Nanobody edits against the MmcQ/YjbR family DNA-binding protein from Phyllobacteriaceae

Target, an MmcQ/YjbR family DNA-binding protein from Phyllobacteriaceae: MMTEEDFRALALSMPQTVEDSHFDVADFRVGGHIFATFRTQDGRAVVKLSPEEQILFREQAEALFTPVPGSWGEKGWTMIALEKIEPDLLRQAMHLAWRSVAPRALL
Starting nanobody, numbered sequentially along the chain: EVQLVESGGGLVQAGESLRLSCAASGSIADAFSVGWYRQPPGKQREGVAAIFFLGNIAYAESVKGRFAISKANAKNTVYLQMNSLRPEDTAVYYCKVILESDYYWGQGTQVTVSS

Predicted complex (target, then binder):
Amino acid sequence: MMTEEDFRALALSMPQTVEDSHFDVADFRVGGHIFATFRTQDGRAVVKLSPEEQILFREQAEALFTPVPGSWGEKGWTMIALEKIEPDLLRQAMHLAWRSVAPRALL
Amino acid sequence: EVQLVESGGGLVQAGESLRLSCAASGSIADAFSVGWYRQPPGKQREGVAAIFFLGNIAYAESVKGRFAISKANAKNTVYLQMNSLRPEDTAVYYCKVILESDYYWGQGTQVTVSS
Repeated sequence: MMTEEDFRALALSMPQTVEDSHFDVADFRVGGHIFATFRTQDGRAVVKLSPEEQILFREQAEALFTPVPGSWGEKGWTMIALEKIEPDLLRQAMHLAWRSVAPRALL
Repeated sequence: EVQLVESGGGLVQAGESLRLSCAASGSIADAFSVGWYRQPPGKQREGVAAIFFLGNIAYAESVKGRFAISKANAKNTVYLQMNSLRPEDTAVYYCKVILESDYYWGQGTQVTVSS
């Protein structure tokens, strides 16, 4: 079971990541690009996967990875069931999300 | 690149209403967040209301029940309906649009509420 604090710490462990907050929503950015968000009100965690990665993670564990409704989900934005996900799987998803937007110089 | 233009500010009496508009030069349908912020005289800028990409709407506690945010994606416009205005609502109101890659701010519109 992963908490808000665990999700935040993991996101911030990615190189050059900064957090910003807008009301009860935190976003995590590298190079100005959002790759993960957390909504404190209901504990909603979201990461930016590619559409292909989203499919692969859902094939592995459909209950843990739910596409965001609409066009955002079609672009790969994916809700994470923090209460069920194992730390290593979250780390893998988070790292892929960070990589998808990280500046080339950091890769 | 998105340009934001606010309108609808002005001088009003306490208890009256105003409607602010924020016209965007580009699509806001794919915005991570669209919202309104304000800077009261001598204070730091604070959030007023926002709509997020998951559909949730947030309000500052001080404006709940009096203000309503909305957007019209077809017109690329964000609105703030401000009812039952109070002198403490006096501020410069800024529109903010958050995209996946960038933030954009409007230049602001002055709202002054006299007692």

All structures and effects described here were computed, with the effects judged from modelled interfaces; nothing was measured by experiment.

Trial 1 took the starting design as the incumbent and made the edit F32R in CDR1. F32 packed against I34 and T37, two neighbouring strand residues of the target. Computed binding went down by a large margin, and the incumbent stayed. The model gave no dependable placement for R32, so its contacts cannot be read. A likely reason is that a charged side chain replaced a greasy aromatic one in a spot lined partly by I34.

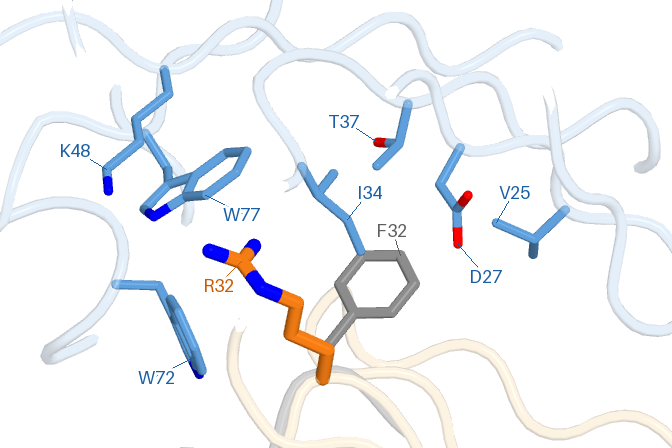
Close-up of F32R, with the old side chain gray, the new one orange and the target's V25, D27, I34, T37, K48, W72 and W77 in blue. In every panel, a dashed line is a polar contact in that particular model; the text follows the consensus of the predictions, so the two can differ.

Trial 2 moved to CDR2 with A50K. The small A50 rested against F23, an aromatic residue in a loop of the target. The edited design ranked far lower than the incumbent, which was kept. Again the new side chain had no trustworthy position in the model. The probable trouble is both size and charge: lysine is much longer than alanine and brings a positive charge to a place where a methyl group had met an aromatic ring.

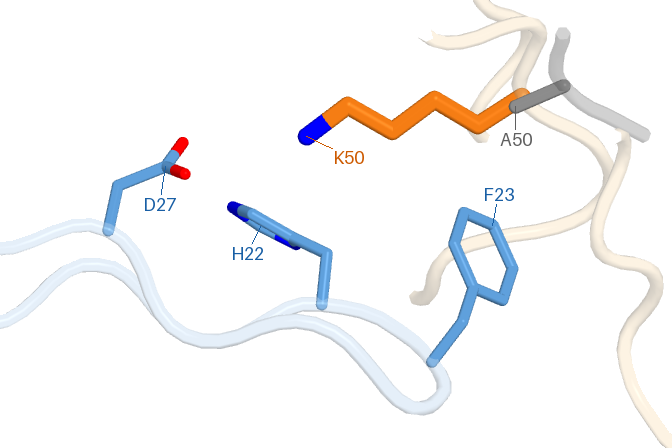
Close-up of A50K, with the old side chain gray, the new one orange and the target's H22, F23 and D27 in blue.

Trial 3 was S101Y, in CDR3. S101 is a small polar residue that sat against the target's strand residue H33. With tyrosine there, computed binding went down, and the incumbent was retained. Y101 could not be placed with confidence. Its bulk may have been hard to fit where serine had been, though the model shows no specific clash to confirm this.

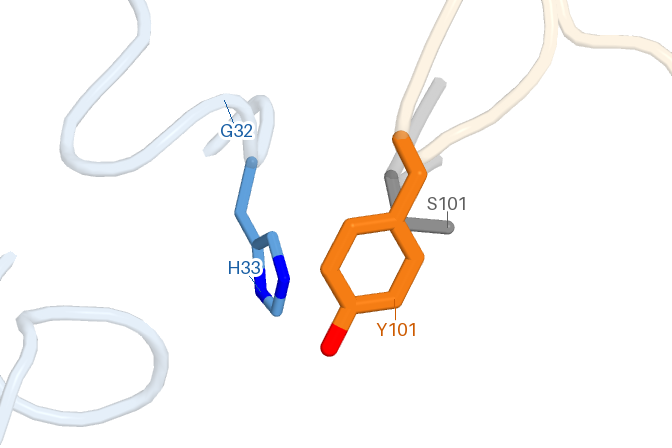
Close-up of S101Y, with the old side chain gray, the new one orange and the target's G32 and H33 in blue.

Trial 4 tested F53L in CDR2. The ring of F53 lay against W72, a tryptophan on a helix of the target. The edit sent the design far down the ranking, so the incumbent did not change. No reliable contacts could be assigned to L53. Leucine is still hydrophobic but has no ring, which suggests that aromatic contact with W72 matters here.

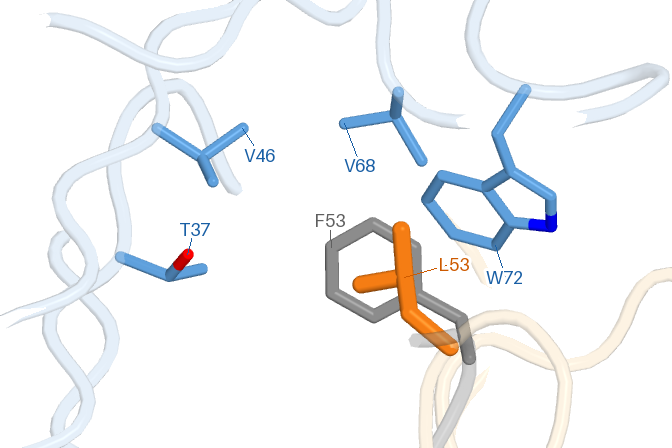
Close-up of F53L, with the old side chain gray, the new one orange and the target's T37, V46, V68 and W72 in blue.

Trial 5 changed K96, at the start of CDR3, to tyrosine: K96Y. In the incumbent, K96 made only slight contact with the target's H22. Computed binding went down, and K96 was kept. The model was unsure where Y96 would sit. The edit swapped a flexible positive charge for a bulky aromatic ring, but so light an original contact does not explain the loss.

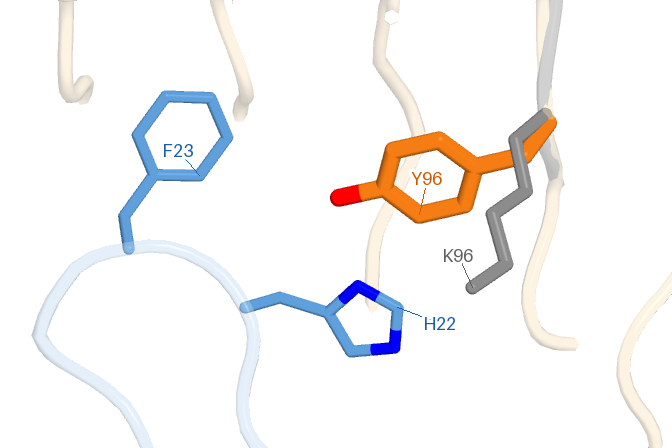
Close-up of K96Y, with the old side chain gray, the new one orange and the target's H22 and F23 in blue.

Trial 6 returned to position 53 with F53V. The incumbent still had F53 against the target's W72. Valine ranked lower, and the incumbent held its place. V53 had no well-defined pose. It is smaller than phenylalanine and not aromatic, so it probably covers less of the tryptophan.

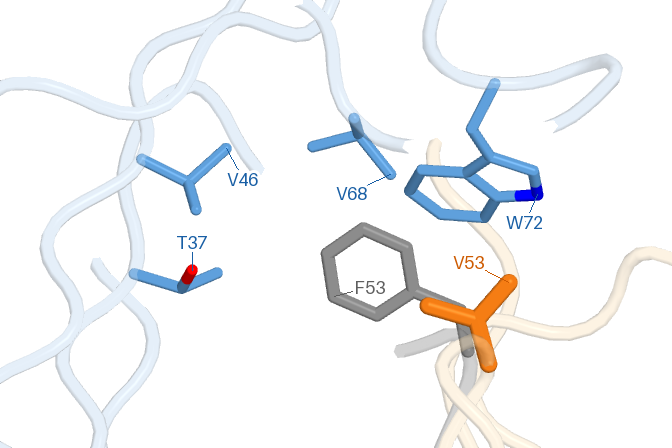
Close-up of F53V, with the old side chain gray, the new one orange and the target's T37, V46, V68 and W72 in blue.

Trial 7 was Y103D, near the end of CDR3. Y103 hydrogen-bonded to the target's D20 and R29, both on strands, and also packed against H22 and R29. Computed binding went up, and Y103D became part of the incumbent. In the new model, D103 formed a salt bridge with R29 while sitting near D20, which carries the same negative charge. The gain probably reflects the attraction to R29 outweighing the repulsion from D20.

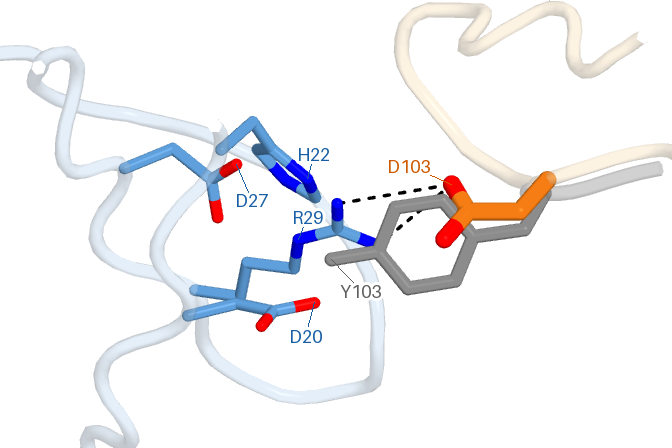
Close-up of Y103D, with the old side chain gray, the new one orange and the target's D20, H22, D27 and R29 in blue.

Trial 8 made the edit A58V at the end of CDR2, on top of Y103D. A58 packed against the target's F23. The edited design ranked lower and was not carried forward. V58 still packed against F23, so the contacts do not explain the loss.

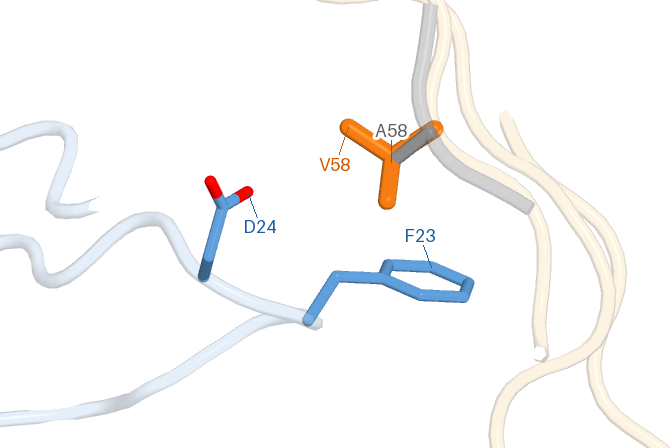
Close-up of A58V, with the old side chain gray, the new one orange and the target's F23 and D24 in blue.

Trial 9 was F53M, a third edit at the position facing the target's W72. Methionine is long, flexible and hydrophobic, but not aromatic. Computed binding went down, leaving F53 in the incumbent. M53 kept its contact with W72 and also reached V46, a strand residue. Since touching W72 was not enough, the flat aromatic ring itself seems to be what this position favors, which also fits the results for leucine and valine.

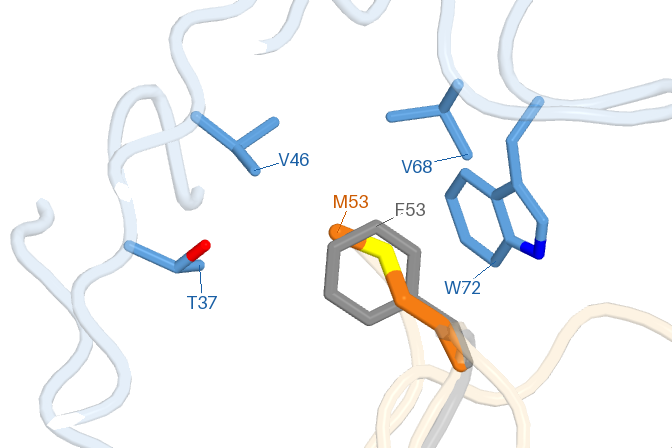
Close-up of F53M, with the old side chain gray, the new one orange and the target's T37, V46, V68 and W72 in blue.

Trial 10 tested D30Q in CDR1. D30 hydrogen-bonded to S71, on a helix of the target. The ranking hardly moved, and the incumbent stayed as it was. Q30 also hydrogen-bonded to S71. Keeping that polar contact is the likely reason the loss of a negative charge made so little difference.

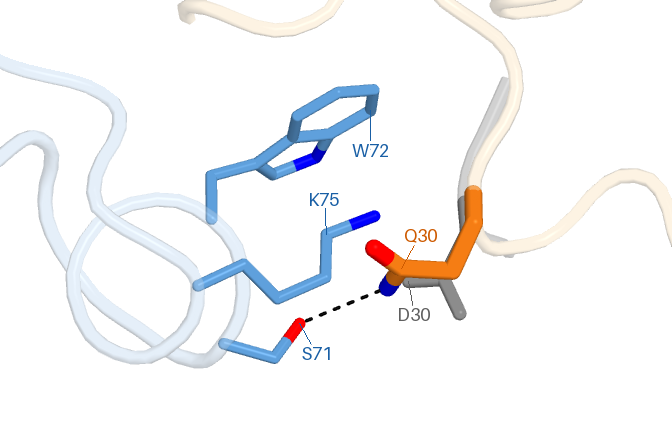
Close-up of D30Q, with the old side chain gray, the new one orange and the target's S71, W72 and K75 in blue.

Trial 11 was Y59H, just after the CDR2 residue that faces F23. Y59 itself only grazed that target residue. Computed binding was essentially unchanged, so the edit was not adopted. H59 made the same marginal contact with F23. A side chain at the fringe of the interface probably has little influence on the prediction.

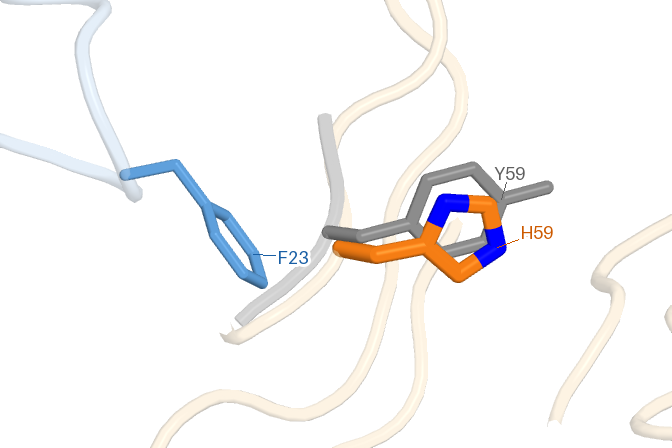
Close-up of Y59H, with the old side chain gray, the new one orange and the target's F23 in blue.

Trial 12 went back to position 101 with S101K. As before, S101 rested against the target's H33. This edit ranked higher than the incumbent and replaced it. K101 kept the packing against H33, while elsewhere K96 gained a hydrogen bond to H22 and the backbone of D102 gained one with the backbone of G32, in a target loop. Those added contacts may account for the gain, since the direct contact at position 101 looked much the same. Lysine's flexibility may also make it easier to accommodate than the tyrosine tried earlier.

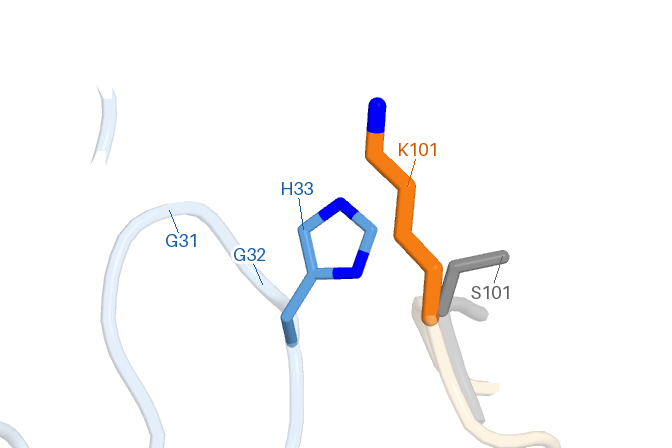
Close-up of S101K, with the old side chain gray, the new one orange and the target's G31, G32 and H33 in blue.

Trial 13 was A58P, made on the design that now held Y103D and S101K. A58 still packed against the target's F23. Computed binding went up, and P58 was carried forward. The proline packed against F23 as alanine had, and two other binder residues, Y37 in the framework and K96 in CDR3, now packed against H22. These extra contacts may be behind the improvement. Size alone is a poor explanation, because valine is also larger than alanine and had ranked lower here.

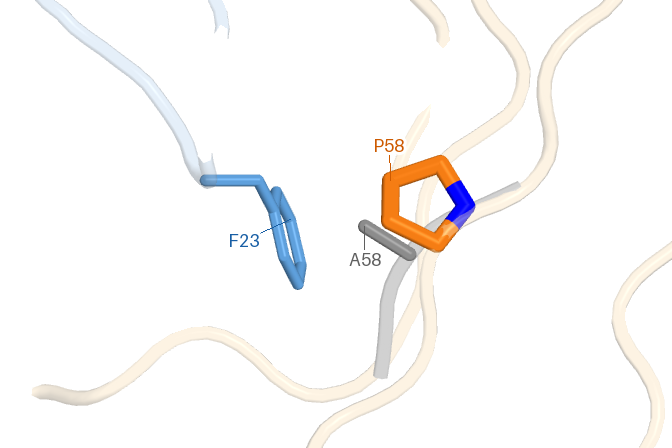
Close-up of A58P, with the old side chain gray, the new one orange and the target's F23 in blue.

Trial 14 made the edit F52L in CDR2. F52 packed against three consecutive target residues, H22, F23 and V25 being the ones touched along that stretch. The edited design ranked lower, and F52 was kept. L52 made only light contact with H22, D24 and V25, its packing on F23 was gone, and Y37 no longer packed against H22. Loss of the larger aromatic side chain probably left this patch less well covered.

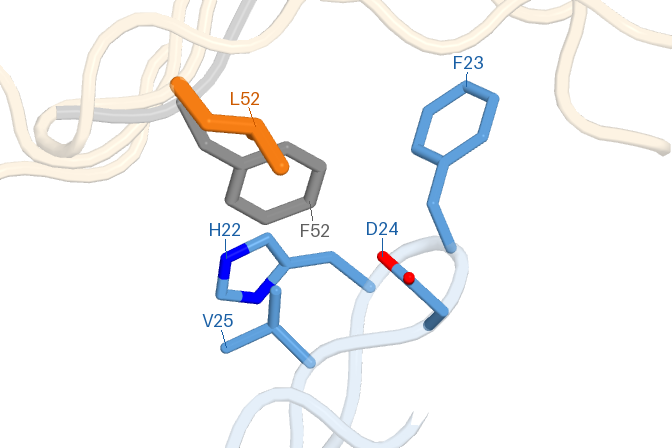
Close-up of F52L, with the old side chain gray, the new one orange and the target's H22, F23, D24 and V25 in blue.

Trial 15 revisited position 103 with D103G. D103 was paired with the target's R29 and lay close to the like-charged D20. Removing the side chain cost a great deal: computed binding went far down, and the incumbent was unchanged. G103 had no lasting contact with the target. Y37 also lost its packing on H22, while F53 gained contact with V68, in a target loop. Glycine removes the repulsion from D20 as well as the attraction to R29, so the salt bridge appears to be worth more than the repulsion costs.

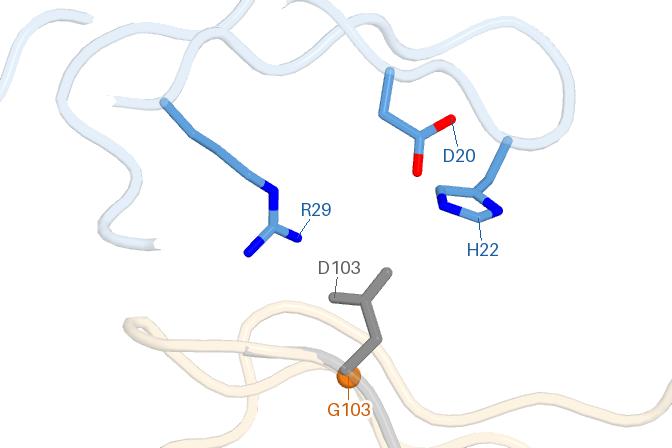
Close-up of D103G, with the old side chain gray, the new one orange and the target's D20, H22 and R29 in blue.

Trial 16 was D103Y, which put the starting residue back into the improved design. It exchanged the charge facing the target's R29 for a neutral aromatic side chain. The design ranked lower, and D103 stayed. Y103 made only faint contact with D20 and R29, and both Y37 and K96 lost their packing on H22. This agrees with the earlier gain from Y103D and again points to the value of a negative charge near R29.

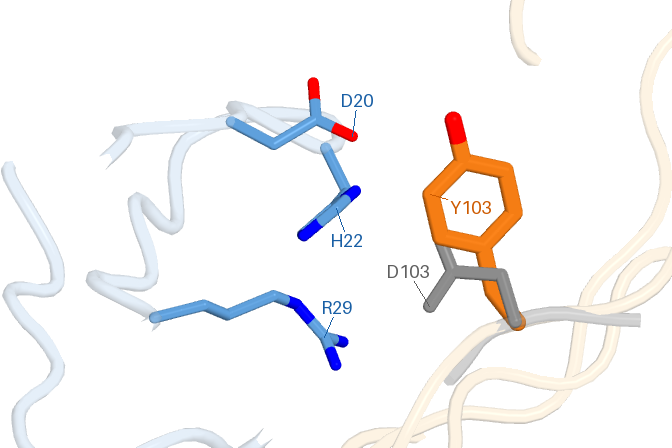
Close-up of D103Y, with the old side chain gray, the new one orange and the target's D20, H22 and R29 in blue.

Trial 17 tested F32L in CDR1. In the incumbent, F32 packed against the target's I34, T37, W72 and W77, a broader set than in the starting model. Computed binding fell sharply, and F32 was retained. L32 still packed against I34, W72 and W77 but not T37. F53 shifted from T37 to W77, and Y37 lost its packing on H22. Leucine keeps the hydrophobic character but not the ring, so an aromatic side chain seems to be needed beside these tryptophans.

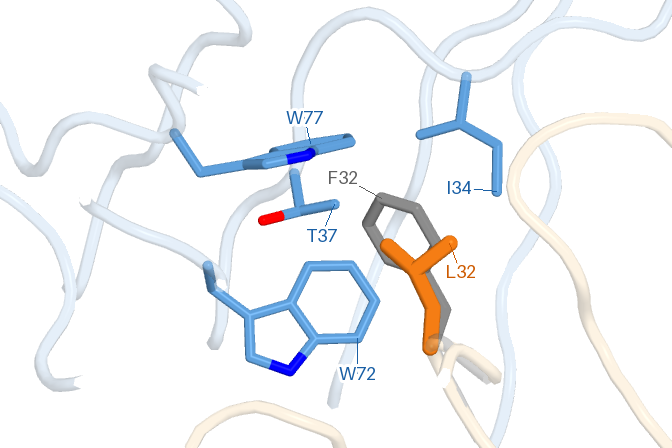
Close-up of F32L, with the old side chain gray, the new one orange and the target's I34, T37, W72 and W77 in blue.

Trial 18 was E100Y, in the middle of CDR3. E100 formed salt bridges with the target's K48 and K75, packed against W72, and made a backbone-to-backbone hydrogen bond with I34. The edited design ranked far lower, so the incumbent stood. Y100 kept the backbone bond and packed against H33, K48, W77 and V101, and D30 picked up a salt bridge with K75. Against that, F32 and F53 lost contact with T37, and the D102 backbone bond with G32 disappeared. New packing evidently did not make up for these losses, the glutamate's charge pairing with two lysines probably being the most important.

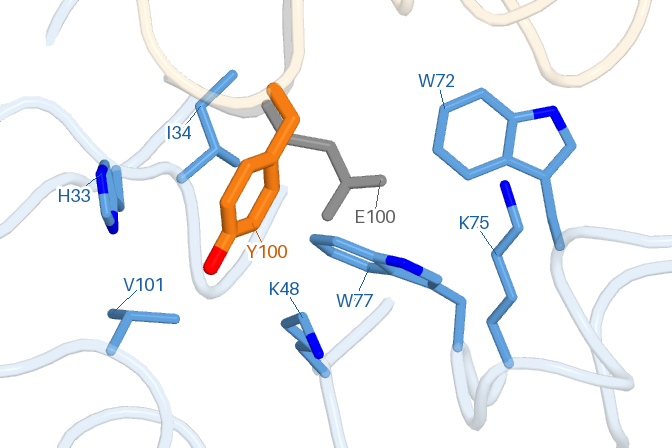
Close-up of E100Y, with the old side chain gray, the new one orange and the target's H33, I34, K48, W72, K75, W77 and V101 in blue.

The last incumbent, and the best design overall, carries Y103D, S101K and A58P, and it ranked far higher than the starting design.

Final nanobody: EVQLVESGGGLVQAGESLRLSCAASGSIADAFSVGWYRQPPGKQREGVAAIFFLGNIPYAESVKGRFAISKANAKNTVYLQMNSLRPEDTAVYYCKVILEKDDYWGQGTQVTVSS

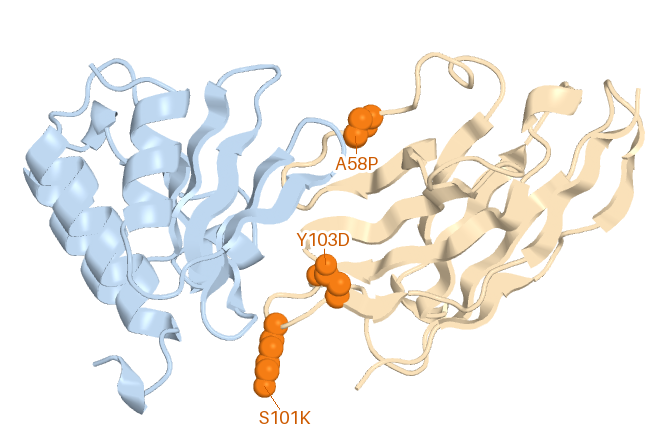
The whole final complex, with the target pale blue, the binder pale orange and the side chains that differ from the start shown as orange spheres.

The predictions favor a binder that combines aromatic packing with well-placed charges. Positions 32 and 53 should stay phenylalanine: they cover the target's tryptophan-lined surface, and every replacement tried there ranked lower, including hydrophobic ones without a ring. Position 52 also favors phenylalanine, over H22, F23 and V25, though only leucine was tried against it.

In CDR3, the predictions favor negative charges facing the target's positive ones. E100 sits between K48 and K75, and D103 pairs with R29. Aspartate at 103 outranked both tyrosine and glycine despite the nearby D20, so losing the pairing looks costlier than tolerating the repulsion. At 101, lysine ranked higher than serine and tyrosine ranked lower, but part of lysine's benefit may come from contacts that formed elsewhere. Lysine is also favored over tyrosine at 96, for reasons the contacts leave open.

Beside F23, position 50 favors a small, uncharged residue over lysine. Position 58 favors proline over alanine, and alanine over valine, without a clear reason in the direct contacts. Positions 30 and 59 look more tolerant: D30 can become glutamine if the hydrogen bond to S71 is kept, and Y59 can become histidine. L54, N56 and I98 also touch the target in the final model, with N56 hydrogen-bonded to R39, but no edits tested them.

What to avoid, on these predictions, is a positive charge at position 32 or 50, loss of the rings at 32, 52 or 53, and loss of the negative charge at 100 or 103.